A methionine on one helix of the target offered a greasy, flexible side chain amid a run of acidic residues. The target was the HicB-like antitoxin of toxin-antitoxin system domain-containing protein from Cyanophyceae, possibly a single domain of it, and the binder was a 91-residue miniprotein.

Target sequence: MKTFTAIIERDSQTNLYVGYVPGFPGAHSQGETLDELQQNLREVIEMLLEDTEPIFETEFIGTQQIILHSA

Starting binder sequence: MRIRELKKPRVISAERLRRIFGFPVKFEASRREGNEVTLYVFAVRRYPSGREEAIGYGILYRILDEDRVEITGLTSEELTVEEAEELVRRL

Modelled complex:
Amino acid sequence: MKTFTAIIERDSQTNLYVGYVPGFPGAHSQGETLDELQQNLREVIEMLLEDTEPIFETEFIGTQQIILHSA
Amino acid sequence: MRIRELKKPRVISAERLRRIFGFPVKFEASRREGNEVTLYVFAVRRYPSGREEAIGYGILYRILDEDRVEITGLTSEELTVEEAEELVRRL
């Protein structure tokens, strides 16, 4: 079983969800719903990898909030 | 860009082919020989600063009928927008 972390954004011009896997070139897709995006990402990733192991160019560590103090 | 042939070709709807590889700003070019198509899709992301990034997909597929295609090859590559435009001109 292989798992991937996707970053999801909403494109303001198309209003579609856009997703990509950090460090994995080509693991990008879009969808009108989050479920559609997940399915499309899965299928793209499956075709890019087939039976091989993924090779990441970077390591995803996480996200962090950056807080600015009010002036 | 050399397109890698899939060991397990995948049948999908023609409608999904146009969506699954797309995102915000893109352009594409294709070459068809009979029922076999070579398709290049270039997804371009533009930042407010004016910086642009592009990812290219090379896709080999065969037309099965009006509603279905068989994807037989797929490659992705990070490109500049200039490189993507040059590839389109060569199709």

That methionine, Met47, lay against the binder's Leu6, Arg10, Phe21, Ile71 and Leu74. Around it, binder arginines paired with the target's Glu43, Glu46 and Glu50, while the binder's first helix and the following loop met the target strand running from His28 to Gly31.

Every structure and every effect on binding described here was computed, not measured. Each candidate was made from the running best and compared with it.

## Candidate 1: Y57F

Engineered into the starting design, Y57F was predicted to preserve binding. The binder's Tyr57, on its fourth strand, had rested on the target's Gly26 and hydrogen-bonded to its backbone. Phenylalanine gave up that bond but reached His28 and Val44 as well, while some packing elsewhere was lost. The hydroxyl appeared dispensable, and the running best stood.

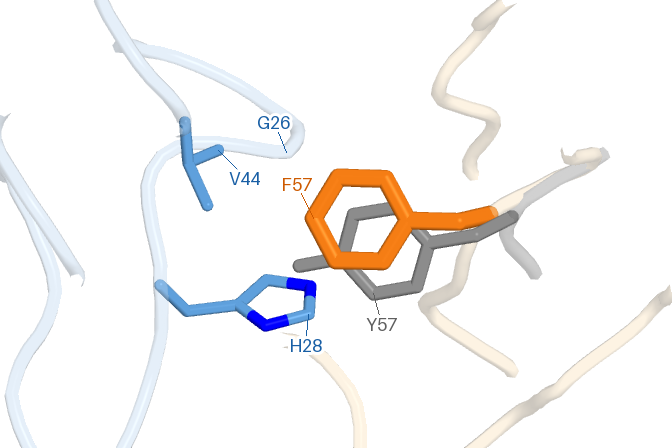
Y57F is shown with the target's Gly26, His28 and Val44, with the old side chain gray, the new one orange and target residues blue. In every panel, a dashed line is a polar contact in that particular model; the text goes by what most predictions agree on, which may be fewer bonds.

## Candidate 2: E78V

E78V brought no real change in predicted binding. On the binder's fifth strand, Glu78 had sat near the like-charged Glu57 of the target. Valine removed that pairing and touched the target's Pro25, but the binder's Arg19 and Arg45 lost polar contacts. Gains and losses may have cancelled, and Glu78 stayed.

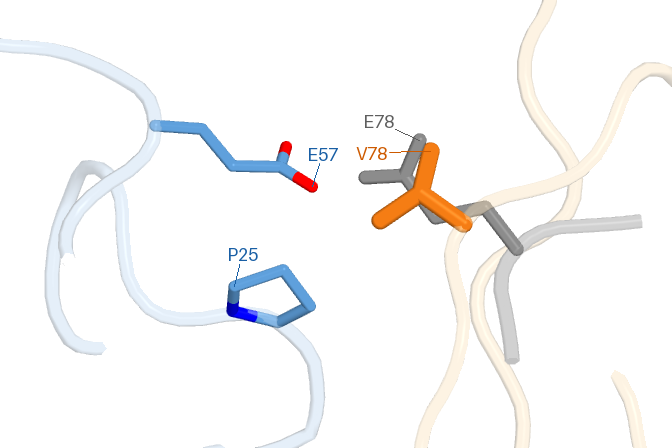
E78V is shown beside the target's Pro25 and Glu57.

## Candidate 3: L6N

Per the model, L6N probably lowered affinity. Leu6, in the binder's N-terminal loop, had lain against the target's Met47 and Glu50; with asparagine, the complex could not be placed reliably. A polar amide was presumably a poor cover for methionine, and leucine was kept.

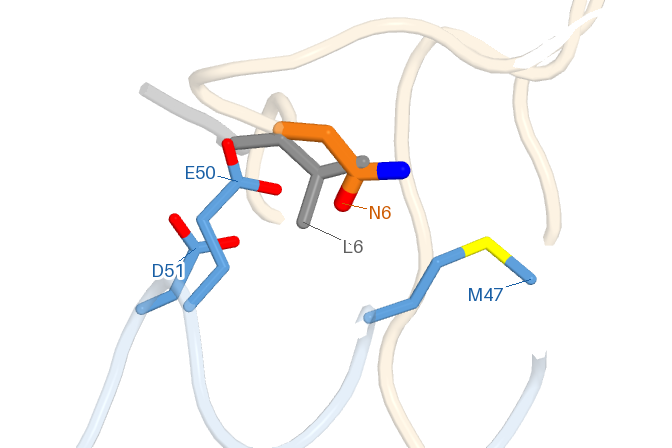
L6N is shown with the target's Met47, Glu50 and Asp51.

## Candidate 4: L6S, I71V and E78T

Together, L6S, I71V and E78T were predicted to loosen binding greatly, and were not kept. The binder's Leu6 and fifth-strand Ile71 had both touched the target's Met47, while Glu78 lay near its Glu57. Shortening the side chains around the methionine may have uncovered it, but no trustworthy structure emerged and no single substitution could be blamed.

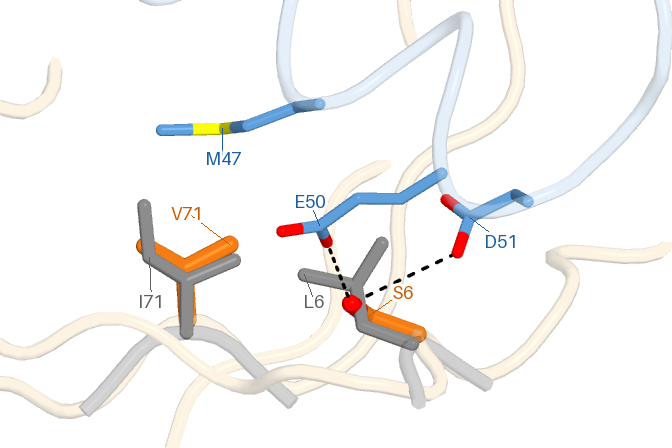
L6S and I71V are shown near the target's Met47, Glu50 and Asp51.

## Candidate 5: R16L, I20H and Y57N

R16L, I20H and Y57N gave a much worse predicted binder, with no dependable binding arrangement. In the binder's first helix, Arg16 had hydrogen-bonded to the target's Asn40 and paired with Glu43, while Ile20 nestled against Asn40, Glu43 and Val44. The set removed a complementary charge, made a nonpolar contact polar and took away the ring over the target's Gly26. Any of these could have mattered, and all were discarded.

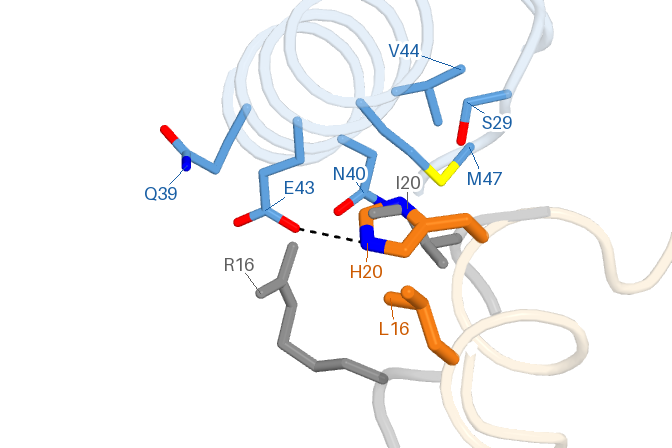
I20H and R16L are shown with the target's Ser29, Asn40, Glu43 and Val44.

## Candidate 6: L6I

According to the model, L6I probably did not alter affinity. Isoleucine met the target's Met47 and Glu50 just as leucine had, suggesting that this position tolerated different branching when size and hydrophobicity were conserved. The running best retained leucine.

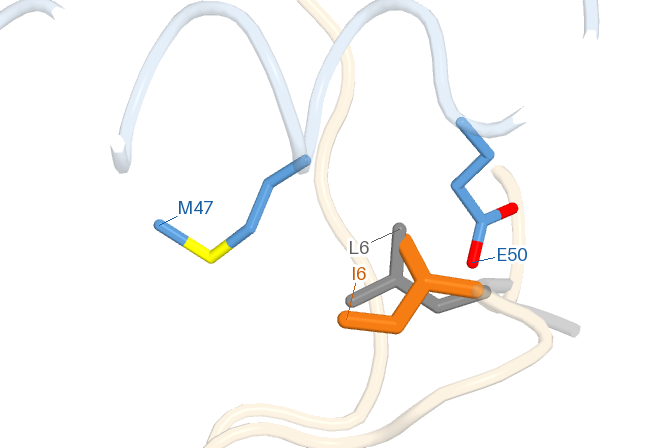
L6I is shown against the target's Met47 and Glu50.

## Candidate 7: I20F

Introduced into the running best, I20F was predicted to weaken binding. The binder's Ile20 had sat against the target helix at Asn40, Glu43 and Val44, with its backbone hydrogen-bonded to Ser29. A rigid phenyl ring may have been too bulky there, although the resulting structure was too uncertain to show a clash. Isoleucine remained.

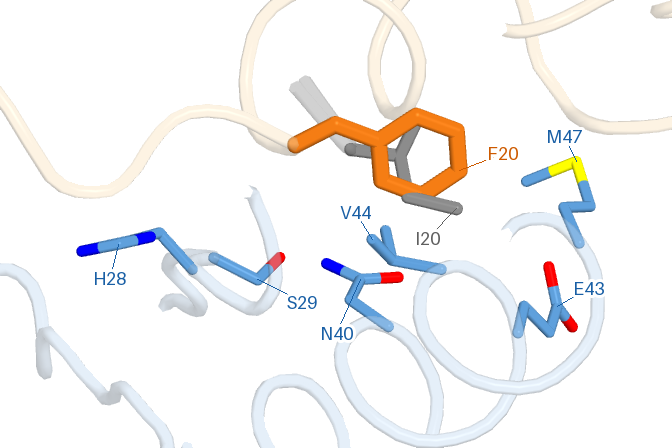
I20F is shown among the target's Ser29, Asn40, Glu43 and Val44.

## Candidate 8: F23Y

F23Y made a better predicted binder and became the running best. In the loop after the binder's first helix, tyrosine lay on the target's Val18 and His28, as phenylalanine had. The differences arose elsewhere: the binder's Tyr57 gained hydrogen bonding to His28 and packing on His28 and Val44, while its Arg45 lost a salt bridge to the target's Glu9. The benefit may therefore have been indirect.

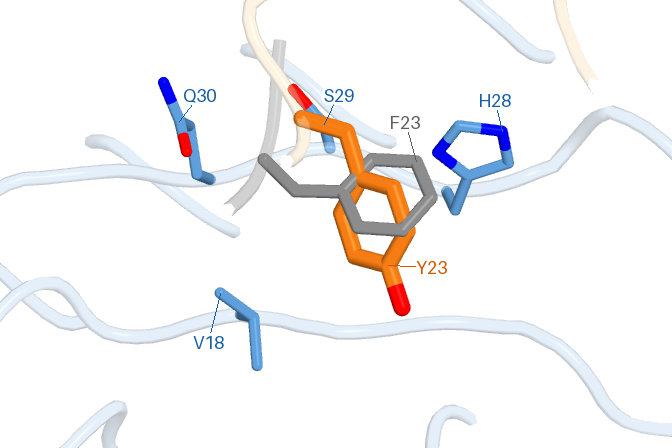
F23Y is shown with the target's Val18, His28, Ser29 and Gln30.

## Candidate 9: L6S, R16E and S76K

By the model's estimate, L6S, R16E and S76K probably lowered affinity sharply, and the set was dropped. It shrank the binder's Leu6 beside the target's Met47, reversed the charge facing Glu43, and replaced the fifth-strand serine that had hydrogen-bonded to the backbone of the target's Pro25. The binder's position became uncertain, and the contributions could not be separated.

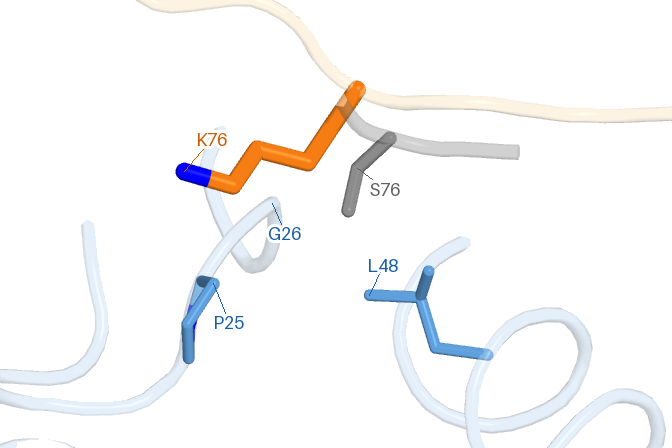
S76K is shown near the target's Pro25, Gly26 and Leu48.

## Candidate 10: R18I, Y57R and L74V

Built into the running best, R18I, Y57R and L74V were predicted to loosen binding severely. The binder's Arg18 had only grazed the target's Gln30, but Tyr57 had covered Gly26, His28 and Val44, and Leu74 had leaned on Met47 and Leu48. Disturbed packing was a plausible cause, though no reliable complex was available to confirm it. None was retained.

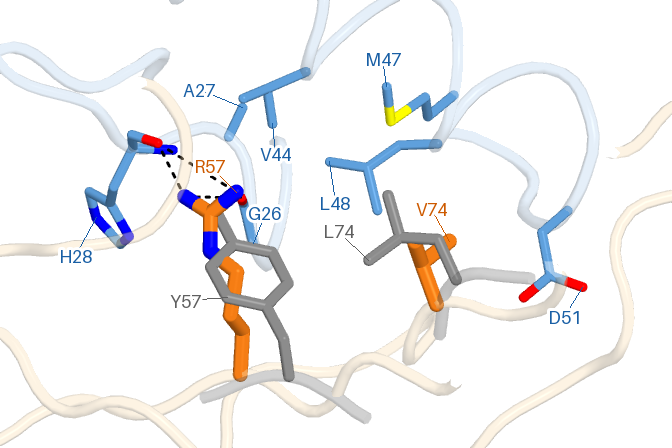
Y57R and L74V are shown with the target's Gly26, His28, Val44, Met47 and Leu48.

## Candidate 11: K8E

K8E left predicted binding about the same. This residue of the binder's N-terminal loop hydrogen-bonded to the target's Glu50 through its backbone, and glutamate did likewise. Because any side chain leaves the backbone carbonyl in place and most leave the amide too, the charge reversal apparently mattered little. Lysine stayed.

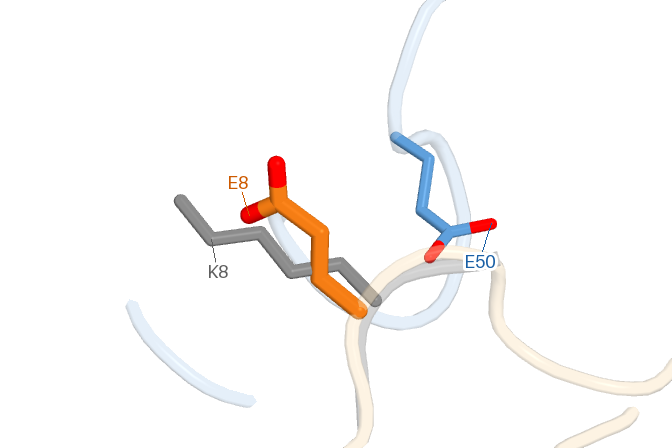
K8E is shown beside the target's Glu50.

## Candidate 12: Y23E

Per the model, Y23E probably reduced affinity, so tyrosine was kept. Glutamate gave up the ring's contacts with the target's Val18 and His28 and merely brushed Gln30, while the binder's Tyr57 lost touch with Val44. This patch seemed to suit a broad aromatic face better than a carboxylate.

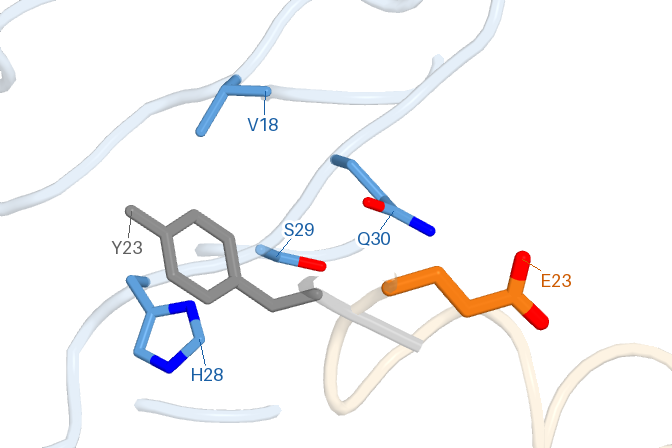
Y23E is shown with the target's Val18, His28, Ser29 and Gln30.

## Candidate 13: L6F

Placed in the running best, L6F was predicted to loosen binding and was set aside. Phenylalanine still touched the target's Met47 and Glu50, but the binder's Tyr57 lost its hydrogen bonding and packing with His28. New contacts from binder Arg45 to target Glu9 and from binder Ile55 to His28 apparently did not compensate. The larger ring may have shifted how the binder sat.

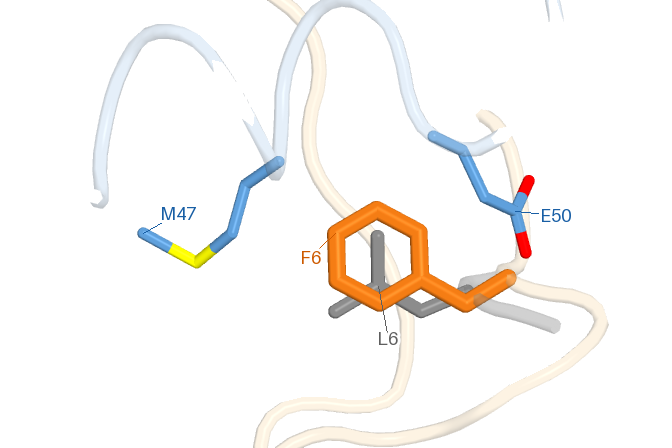
L6F is shown against the target's Met47 and Glu50.

## Candidate 14: L6Y

L6Y yielded a far worse predicted binder, with no credible placement on the target, and leucine again stayed. Tyrosine brought both bulk and a polar group to the contact with the target's Met47 and Glu50. Since asparagine and phenylalanine had also fallen short while isoleucine had not, the position appeared to favor a medium-sized aliphatic side chain.

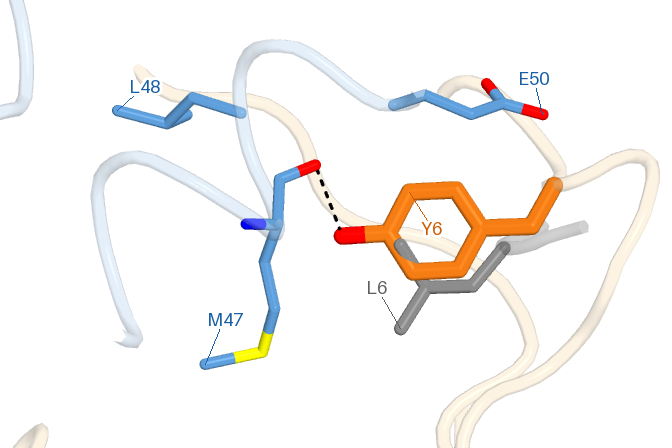
L6Y is shown with the target's Met47, Leu48 and Glu50.

## Candidate 15: R19M, I20L and Y57H

In the model, R19M, I20L and Y57H probably boosted affinity, and all were carried forward. In the binder's first helix, Met19 abandoned arginine's salt bridges to the target's Glu32 and Glu36, instead lying on Leu16, Gln30 and Gly31 with a backbone hydrogen bond to Gln30. Leu20 kept its contacts with the target's Ser29 and Asn40 and also reached Val44.

The binder's His57 retained the bond to the target's Gly26 and the packing on Gly26 and His28, but lost Val44 and the hydrogen bonding to His28. Closer nonpolar packing along the binder helix may have outweighed the lost polar contacts, though no substitution could be credited alone.

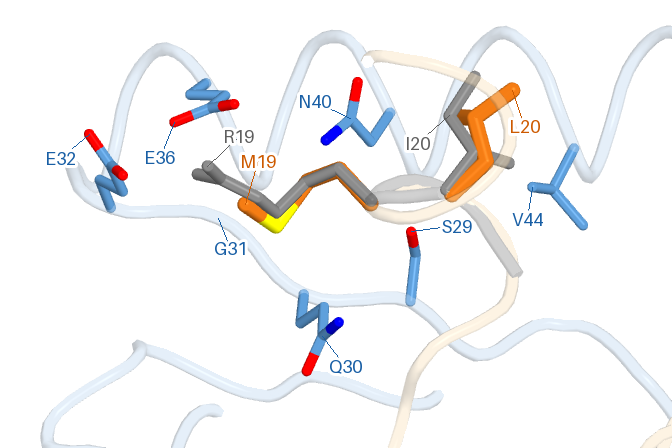
R19M and I20L are shown with the target's Ser29, Gln30, Gly31, Glu32, Glu36, Asn40 and Val44.

## Candidate 16: R16D

Engineered into the running best, R16D was predicted to weaken binding drastically and was rejected. The binder's Arg16 had reached the target's Asn40 and Glu43; with aspartate, no convincing complex formed in the model. A short, negative side chain would be expected to forfeit those bonds and repel Glu43.

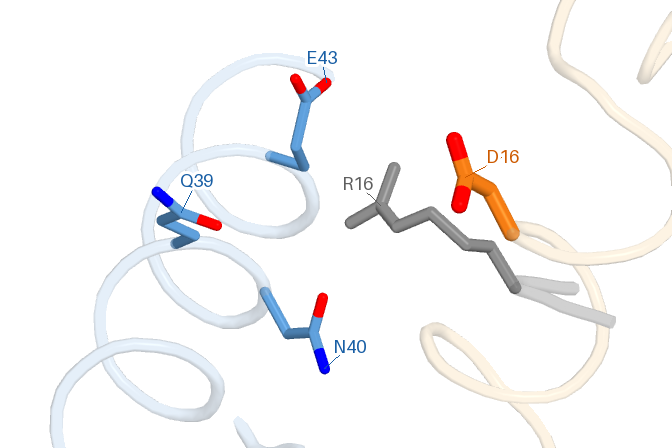
R16D is shown facing the target's Gln39, Asn40 and Glu43.

## Candidate 17: P24L

P24L produced a better predicted binder and became the running best. In the loop after the binder's first helix, proline had scarcely reached the target's Asp11, whereas leucine rested against it. The neighboring Tyr23 gained contact with the target's Ser29, although binder Phe21 lost Val44 and binder Gly22 lost its backbone bond to Gln30. Longer reach or a freer backbone may have helped the loop settle.

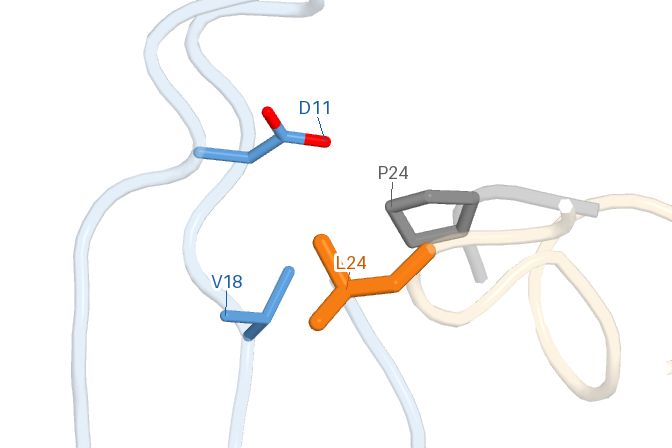
P24L is shown beside the target's Asp11 and Val18.

## Candidate 18: R4A

Per the model, R4A probably lowered affinity, and arginine was retained. The binder's Arg4 had hydrogen-bonded to the backbone of the target's Met47 and Leu48 and paired with Glu50, apparently capping the end of that helix. Alanine only touched Asp51. The binder's Arg10 also switched from Glu46 to Glu50, and its Lys7 lost a salt bridge to Asp51.

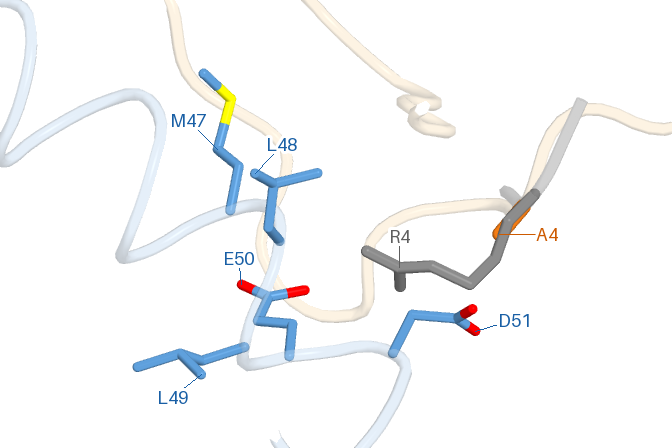
R4A is shown with the target's Met47, Leu48, Leu49, Glu50 and Asp51.

## The resulting design

The best design was candidate 17, which carried R19M, I20L, F23Y, P24L and Y57H. It was predicted to bind far better than the starting design, with a confidently modelled interface.

Final binder sequence: MRIRELKKPRVISAERLRMLFGYLVKFEASRREGNEVTLYVFAVRRYPSGREEAIGHGILYRILDEDRVEITGLTSEELTVEEAEELVRRL

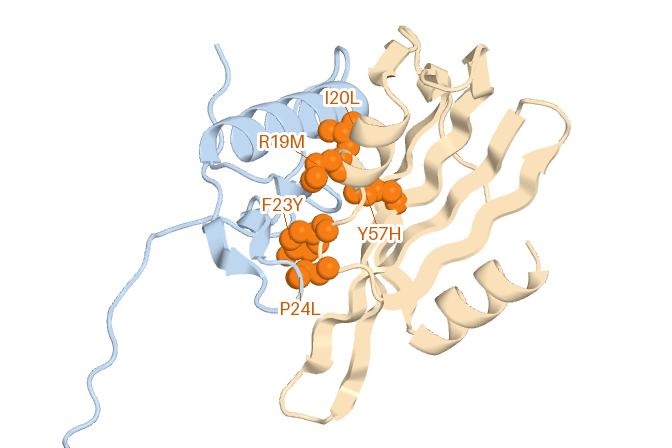
The whole final complex is shown with the target pale blue, the binder pale orange and the side chains that differ from the start as orange spheres.

## What the target wanted

The predictions favored nonpolar cover for the target's Met47, with leucine or isoleucine at binder position 6. The binder's Ile71 and Leu74 completed that patch, although neither was varied alone. Around it, they favored Arg4 at the end of the target helix and Arg16 against the target's Asn40 and Glu43, while the binder's Arg10 and Lys7 supplied further salt bridges.

Along the target's strands, the predictions favored tyrosine at binder position 23, over Val18 and His28, and leucine at 24, against Asp11. Met19, Leu20 and His57 were favored as a set, and every well-modelled design kept a ring at binder position 57 over the target's Gly26. Binder positions 8 and 78 tolerated the single substitutions tried.

The choices to avoid, as predicted, were polar or aromatic side chains at binder position 6, phenylalanine at 20, acidic residues at 16 or 23, and shortening Arg4 to alanine.